Mutating a minibinder against an Xcc1710-like domain

The target was an Xcc1710-like domain-containing protein from Alphaproteobacteria, or possibly one domain of it: MTQRRPRVWKSSRPRKRPDPLEFKEVTSQQETAISSYGDGGFRIGEQRSKGSILITPKGYYPWDAVEMASATLDNLKLIMDQSADIDILLVGTGDNMRPLNKPLRTSLEAAGIAVDIMATGAAARTYNILLAEGRKVAAALIAID

The starting design was a minibinder of 63 residues: RRPLDLRDPEERRIRREFMRRYDREAEEYERRQDAREGAPPGVRVIRDSRVSAREFRRFLRRQ

This is the structural model for those sequences.
């Protein structure tokens, strides 16, 4: 990991109300292999994450999309911000295949990100295979029960 | 030796075909193992993907 700025900000005081779930930074993308899915969430390594999830080369994050219609450039900003390090985004659409809206897909592809769309289980398995091959892969997975 | 470009339409087609076959087999196997190991209902454990990645590369080479 390259240090780009001083770490003085680490001393920030906690707030009286918890912040939203923070993303999990990783030192190696192999740490983001999906161990399990279902029951409304995902397990990444030994960590359980509730709800839908984004996985990028930098780590994994809660995704506030509960269904494919909720996917937007706004809530995929972390994917767009890391586009130089991502060759393919696997989109897990839930229990069943659902389309990704065309303007969103076009924006991702214009940034150089190939998009593959499949049900969440298939997406999680495909993600792990591409990750194990050392490929530049990201995932946006709708949680399923 | 190197995998095709992930954005190549032919590699994409081959990958989709492999994953469709693999996913069906993996889902059935994982369901049986989850039941045997007592996984909570609805939880699907993904087993070691390194074996699956080697099978995928082999499948690519046959195309």
């Amino acid at each position: 990991m390259t240090q780009r700025r001083p770490r003085v900000w680490k001393s920030s005081r906690p707030r009286k109300r918890p912040d939203p779930l923070e993303f999990k930074e990783v030192t190696s993308q192999q740490e983001t292999a999906i161990s399990s899915y279902g029951d409304g969430g995902f397990r990444i390594g030994e960590q359980r994450s509730k709800g839908s999830i984004l996985i990028t080369p930098k780590g994994y994050y809660p995704w506030d999309a509960v269904e494919m219609a909720s996917a937007t450039l706004d809530n995929l900003k972390l994917i767009m911000d890391q586009s130089a390090d991502i060759d393919i985004l696997l989109v897990g659409t839930g229990d069943n295949m659902r389309p990704l809206n065309k303007p969103l897909r076009t924006s991702l592809e214009a940034a150089g990100i190939a998009v593959d769309i499949m049900a969440t289980g298939a997406a999680a398995r495909t993600y792990n295979i591409l990750l194990a091959e050392g490929r530049k892969v990201a995932a946006a997975l709708i949680a399923i029960d | 030796r190197r995998p095709l470009d992930l954005r190549d339409p032919e590699e994409r087609r081959i990958r989709r075909e492999f994953m469709r076959r693999y996913d069906r087999e993996a889902e059935e196997y994982e369901r049986r193992q989850d039941a045997r190991e007592g996984a909570p209902p609805g939880v699907r454990v993904i087993r070691d993907s390194r074996v699956s990645a080697r099978e995928f590369r082999r499948f690519l080479r046959r195309q």

The site centred on a target helix bearing R125, T126 and I129, against which both binder helices lay. The loop between them followed target S35 and Y37, hydrogen bonding backbone to backbone. The binder's N-terminal loop met target I88 and R135, while arginines on its first helix paired with target D116.

All structures and changes in binding described here were computed, and none was checked by experiment. Each step mutated the running best, initially the starting design. Target residues are labelled as such, and all others belong to the binder.

1. We began with the loop mutations D5N, L6N, G42V and R44Y. L6 had rested against target I88 and R135, and R44 against target Y37, while D5 and G42 only grazed the surface. Computed binding went down. The variant could not be placed reliably, though a polar asparagine may have suited L6's greasy contact poorly.

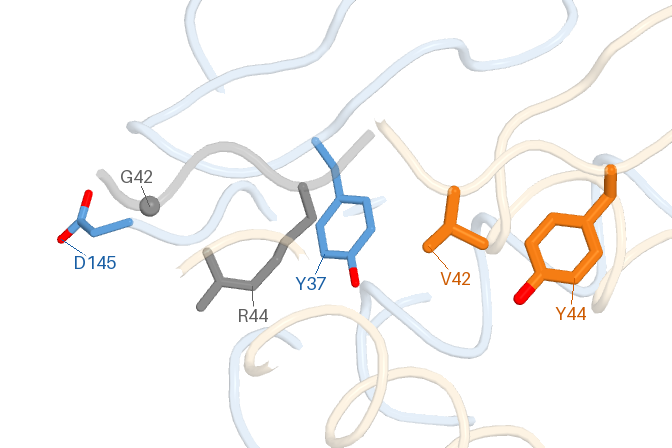
R44Y and G42V, laid onto the earlier pose near target Y37 and D145, with old side chains gray, new ones orange and target residues blue. Dashes in these pictures mark polar contacts in a single prediction; a bond that most other predictions lack is treated as absent in the text.

2. Next came E25P and R57Q, one in each helix. E25 had no lasting partner, and R57 brushed target E133. The pair was predicted to be neutral and was not kept. Both positions stayed peripheral, which probably explains the tolerance, although R15 switched its salt bridge from target D116 to target E133.

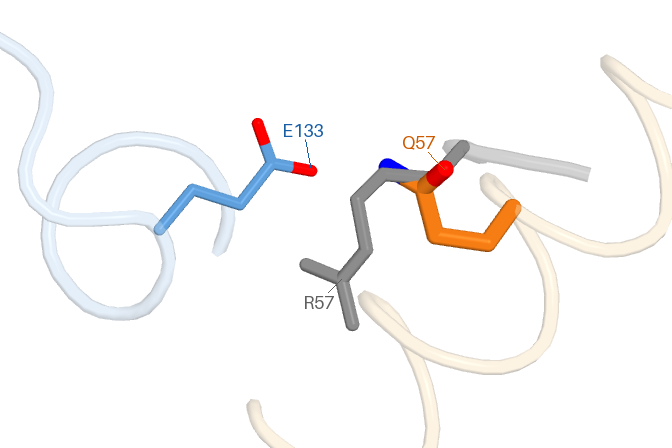
R57Q beside target E133.

3. This step combined L6E, F18N, V43I and R57K. The firm contacts at stake were L6 with target I88 and R135, and V43 with target D39. The modelled interface deteriorated, leaving no dependable pose. Putting a charge beside target I88 was one plausible cost.

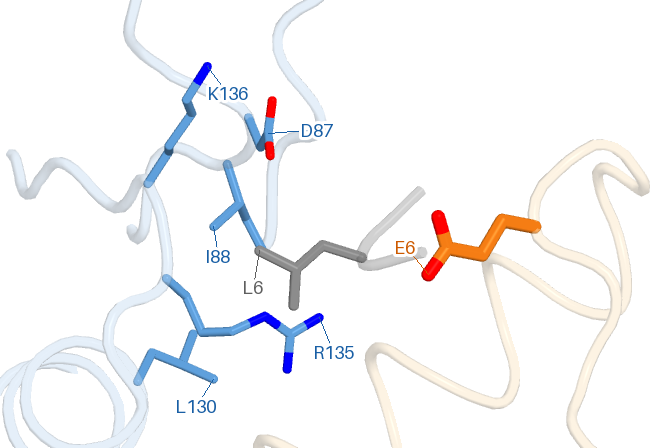
L6E on the earlier pose, near target I88, L130 and R135.

4. L4I, L6V, R15E and G42S altered both leucines beside target R135, the arginine paired with target D116, and a marginal glycine. The set was predicted to be deleterious. Its contacts were uncertain, but reversing the charge at position 15 could have turned attraction into repulsion.

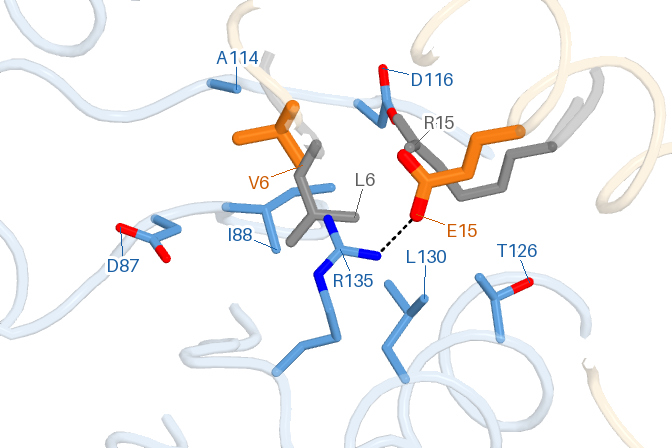
L6V and R15E with target I88, D116, L130 and R135.

5. R15A, R44Y, R50D and A53I followed. R15 had paired with target D116 and R44 with target Y37, while R50 and A53, on the second helix, skimmed target A132. Computed binding fell. Without a trustworthy arrangement of the chains, the loss could not be assigned to any one mutation.

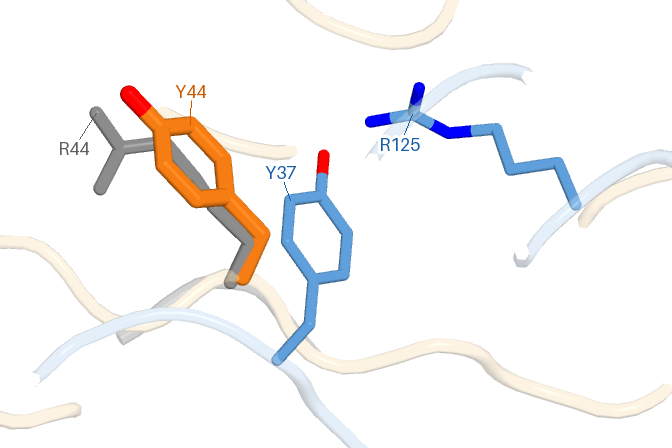
R44Y on the earlier pose, with target Y37 and R125.

6. E11R and M19T both lay in the first helix. E11 had no stable contact, whereas M19 lay across target R125, T126 and I129. Together they were predicted to be deleterious. No clear pose emerged, but the short, branched threonine probably lacked methionine's reach over the target helix.

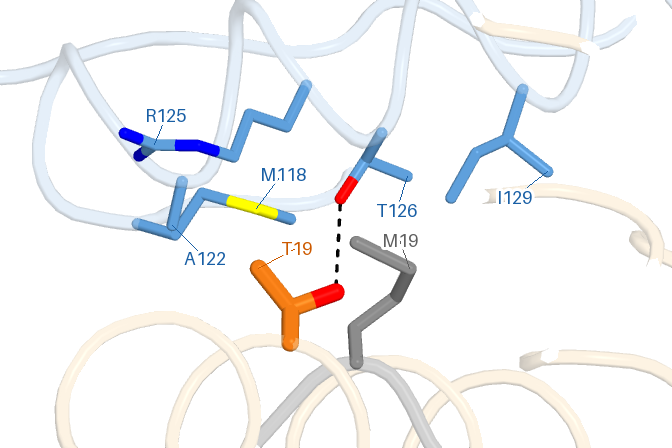
M19T facing target R125, T126 and I129.

7. We then had L4I, L6I, I46T and F56I. The leucines had adjoined target R135, F56 had touched target I129, and I46 had nestled among target I34, Y37, A124 and R125. The modelled interface deteriorated, and its geometry was unresolved. A hydroxyl in the largely nonpolar niche of I46 may have contributed.

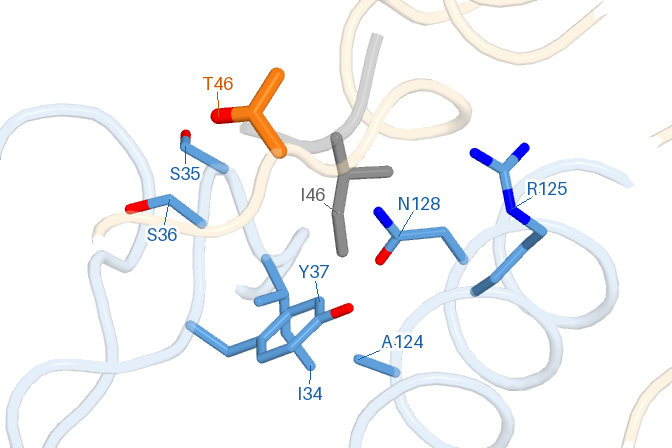
I46T among target I34, Y37, A124 and R125.

8. P3E and G42Y replaced a proline lying against target R135 and a glycine loosely adjoining target G38 and D39. Computed binding held about level, and the running best stayed. Because the variant's placement was doubtful, this was only weak evidence that these loop positions tolerated change.

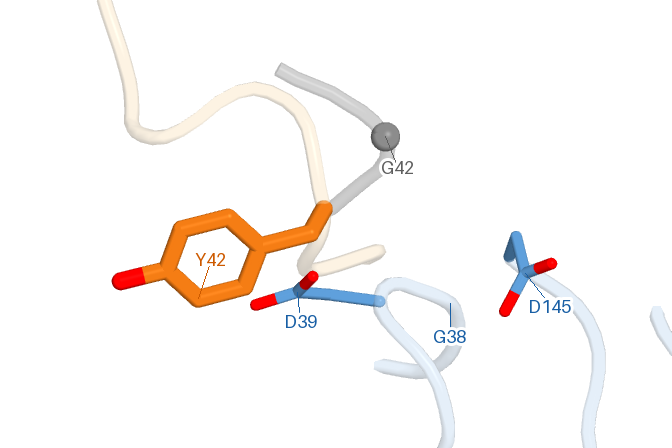
G42Y on the earlier pose, near target G38, D39 and D145.

9. R12H and R44L removed two arginines. R12 had formed a salt bridge with target D116 and hydrogen bonded to the backbone of target V115, though close to the like-charged target R105. R44 had lain along target Y37. The pair was predicted to be deleterious. New contacts could not be established, but a shorter, mostly uncharged histidine would be unlikely to preserve the salt bridge.

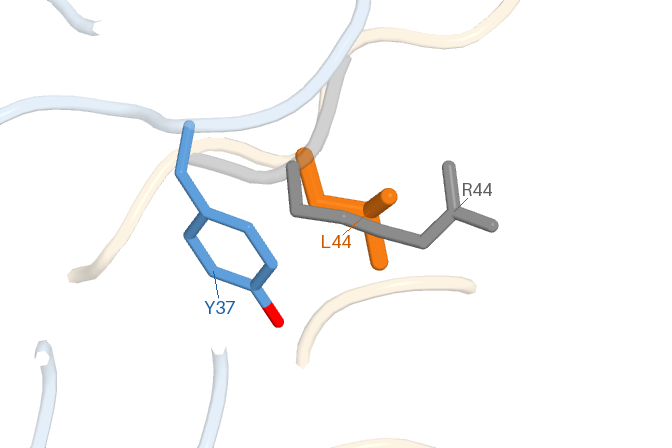
R44L on the earlier pose, beside target Y37.

10. R15K and I46M kept the charge facing target D116 and the hydrophobic character beside target I34 and A124. Computed binding went down, with no convincing pose. Side-chain shape thus seemed to matter at one or both positions, beyond general chemical class.

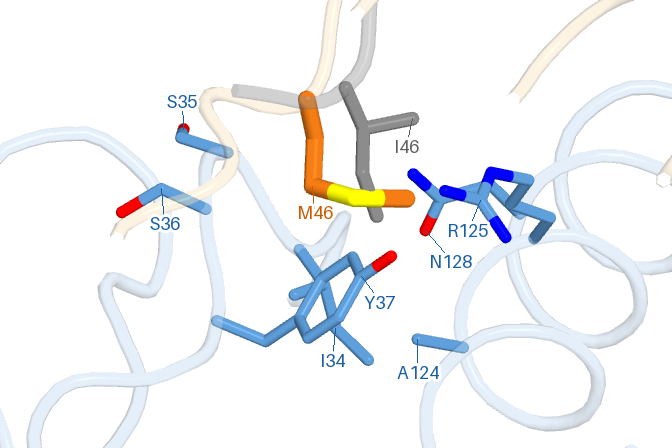
I46M on the earlier pose, among target I34, Y37, A124 and R125.

11. D23Y, V45Q, S49Y and F56N came together. D23 had formed a salt bridge with target R125, V45 had grazed target S35 and S36, S49 had met target N128, and F56 target I129. The combination was predicted to be neutral and was set aside. Its structure was too uncertain to explain why changing these contacts cost so little.

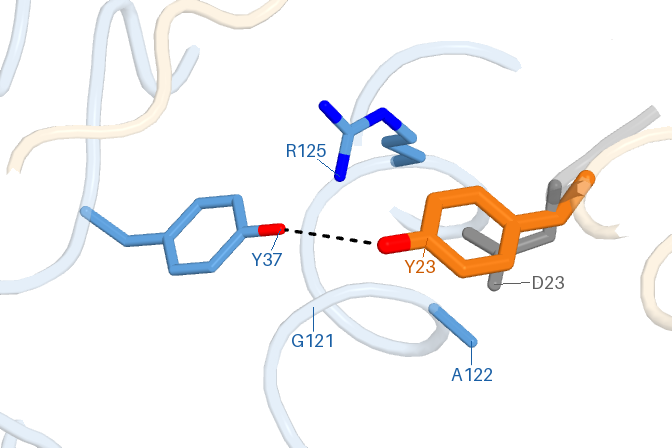
D23Y near target A122 and R125.

12. P3R and V43E put charges in the loops, where proline had touched target R135 and valine target D39. The modelled interface improved, and this variant became the running best. E43 formed salt bridges with target R43 and R48 and a hydrogen bond to target S36. R3 hydrogen bonded to the backbone of target G134, though it lay against the like-charged target R135. Matching an acid to the target's arginines seemed the likelier source of the gain, but the mutations were not tested separately.

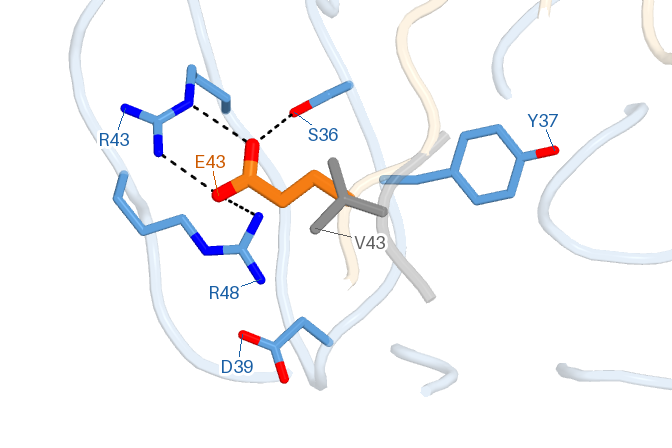
V43E with target S36, D39, R43 and R48.

13. On that background came P41D and I46Y. P41 had only skirted target D39, while I46 sat among target I34, S35, Y37, A124 and R125. Computed binding went down sharply. The binder had no reliable placement, perhaps because tyrosine was too bulky for the niche and disturbed the backbone pairing with target S35.

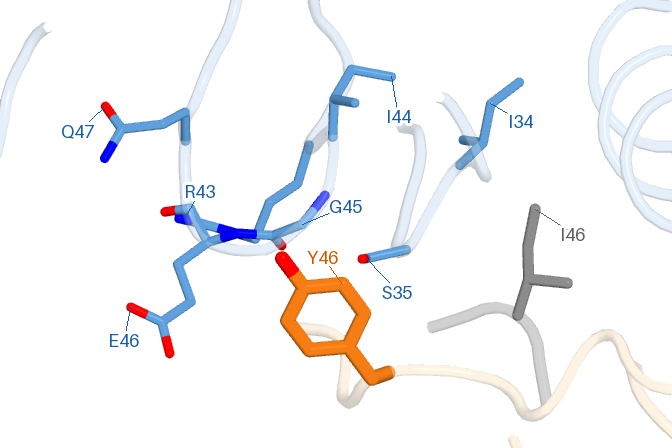
I46Y on the earlier pose, near target I34, S35 and R43.

14. The next set was R7E, Y22I, G42H and F56K. In the running best, Y22 leaned on target I129 and G42 shared a backbone hydrogen bond with target D39, while R7 and F56 made only glancing contact. This step was predicted to be deleterious. The model gave no firm contacts from which to identify the cause.

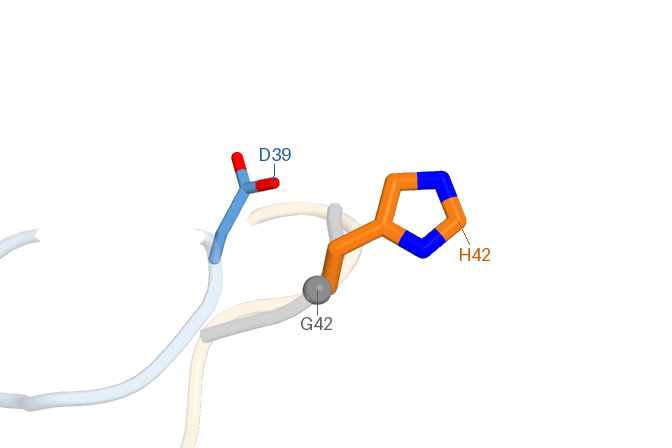
G42H beside target D39.

15. R44I and R57G changed the loop residue paired with target Y37 and a helix residue then lacking a steady partner. The modelled interface deteriorated, and the pose was indeterminate. Isoleucine may have fitted the tyrosine poorly, or glycine may have loosened the second helix.

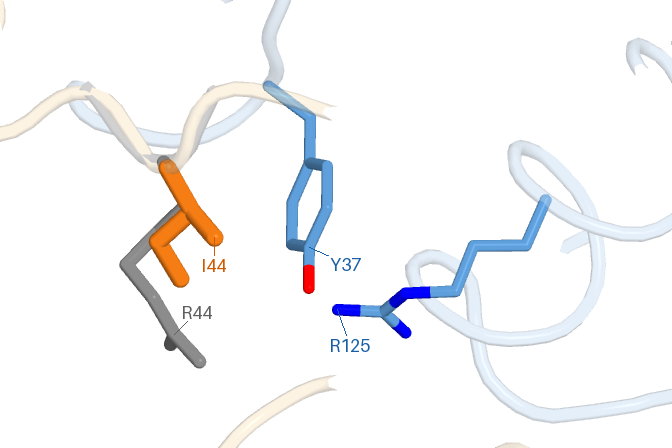
R44I with target Y37 and R125.

16. E30A and E43I removed two acids, the first paired with target R125 and the second with target R43 and R48. Computed binding dropped. A30 had no persistent contact, and I43 lay against target W9 and D39. Those contacts apparently did not make up for the lost salt bridges, though each acid's share remained unknown.

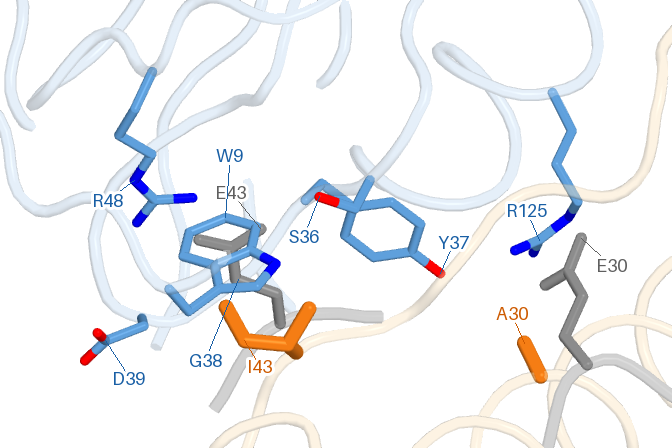
E43I and E30A with target W9, D39, R48 and R125.

17. D8S, R15L, R44H and S52L followed. In the running best, D8 and S52 had no regular partners, R44 paired with target Y37, and R15 lay on target L130, near the positive target R135. Computed binding went up greatly, making this the running best. L15 rested on target T126 and L130, L52 reached target I129, and H44 kept the backbone bond and packing with target Y37. S8 remained unengaged. Elsewhere, F18 gained contact with target I129, A26 with target R125, and E30 hydrogen bonded to target Y37. Fuller nonpolar coverage of the target helix and relief of charge repulsion probably helped, but no single mutation could be credited.

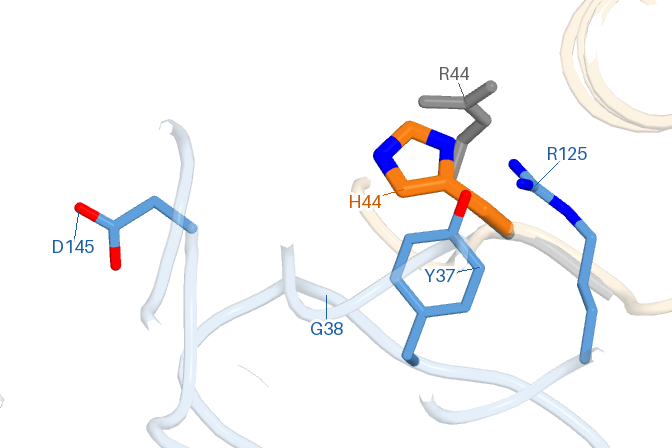
R44H with target Y37, G38, R125 and D145.

18. R16E and V45T changed an arginine on the first helix, salt bridged to target D116, and a loop valine brushing target S35 and S36. The pair was predicted to be deleterious. T45 stayed marginal, while E16 pressed a negative charge against target D116, which also lost its bridge to R12. Target R125 gained contact with L52 but lost A26 and its bridge to E27. Repulsion between the acids was the likeliest cause.

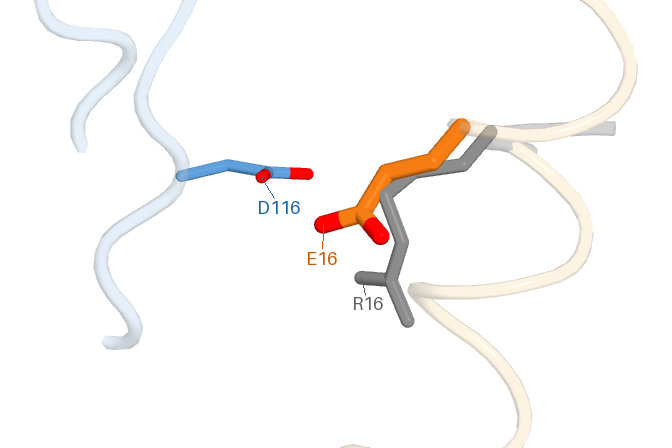
R16E beside target D116.

19. Y22M and V45P replaced a helix tyrosine, by then without a consistent contact, and the valine skimming target S35 and S36. The modelled interface deteriorated. Neither new residue gained a partner, and target R125 acquired contact with I46 while losing its salt bridge to E27. The local contacts did not explain the result, although proline might have strained the loop.

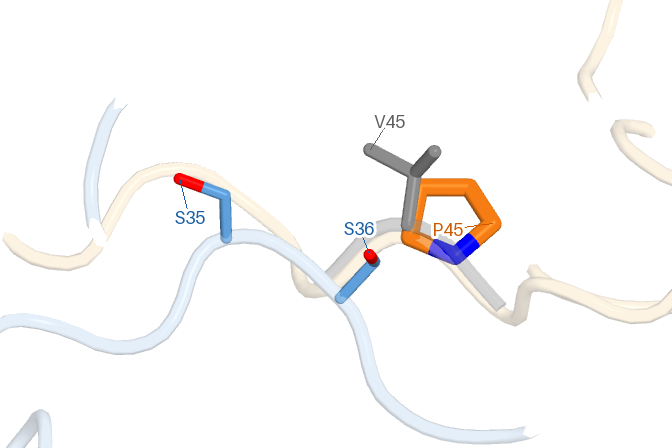
V45P beside target S35 and S36.

The overall best came from step 17, carried P3R, D8S, R15L, V43E, R44H and S52L, and had a confidently modelled interface with far better predicted binding than the start: RRRLDLRSPEERRILREFMRRYDREAEEYERRQDAREGAPPGEHVIRDSRVLAREFRRFLRRQ

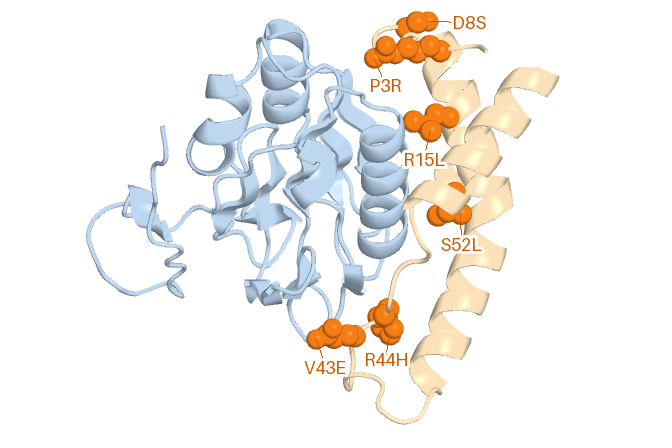
The whole final complex, with the target pale blue, the binder pale orange and side chains that differ from the start as orange spheres.

For this target, the predictions favored a nonpolar centre surrounded by complementary charges. L15, F18, M19, L52 and F56 covered the target helix around T126, I129 and L130, with L6 extending the patch to target I88. The connecting loop paired its backbone with the target through G42, H44 and I46. At position 44, arginine and histidine both fitted against target Y37.

Around that centre, the favored design placed acids at 23, 27 and 30 for target R125, and at 43 for target R43 and R48. It placed arginines at 12 and 16 for target D116, at 7 for target D87, and at 57 for target E133.

The predictions argued against acids facing target D116, removing E30 and E43 together, and shortening M19. Every variant replacing L6 or I46 also had lower computed binding, even with similar side chains. Since mutations always came in groups, these lessons remained inferences, but the models favored keeping leucine at 6 and isoleucine at 46 while extending hydrophobic contact along the target helix.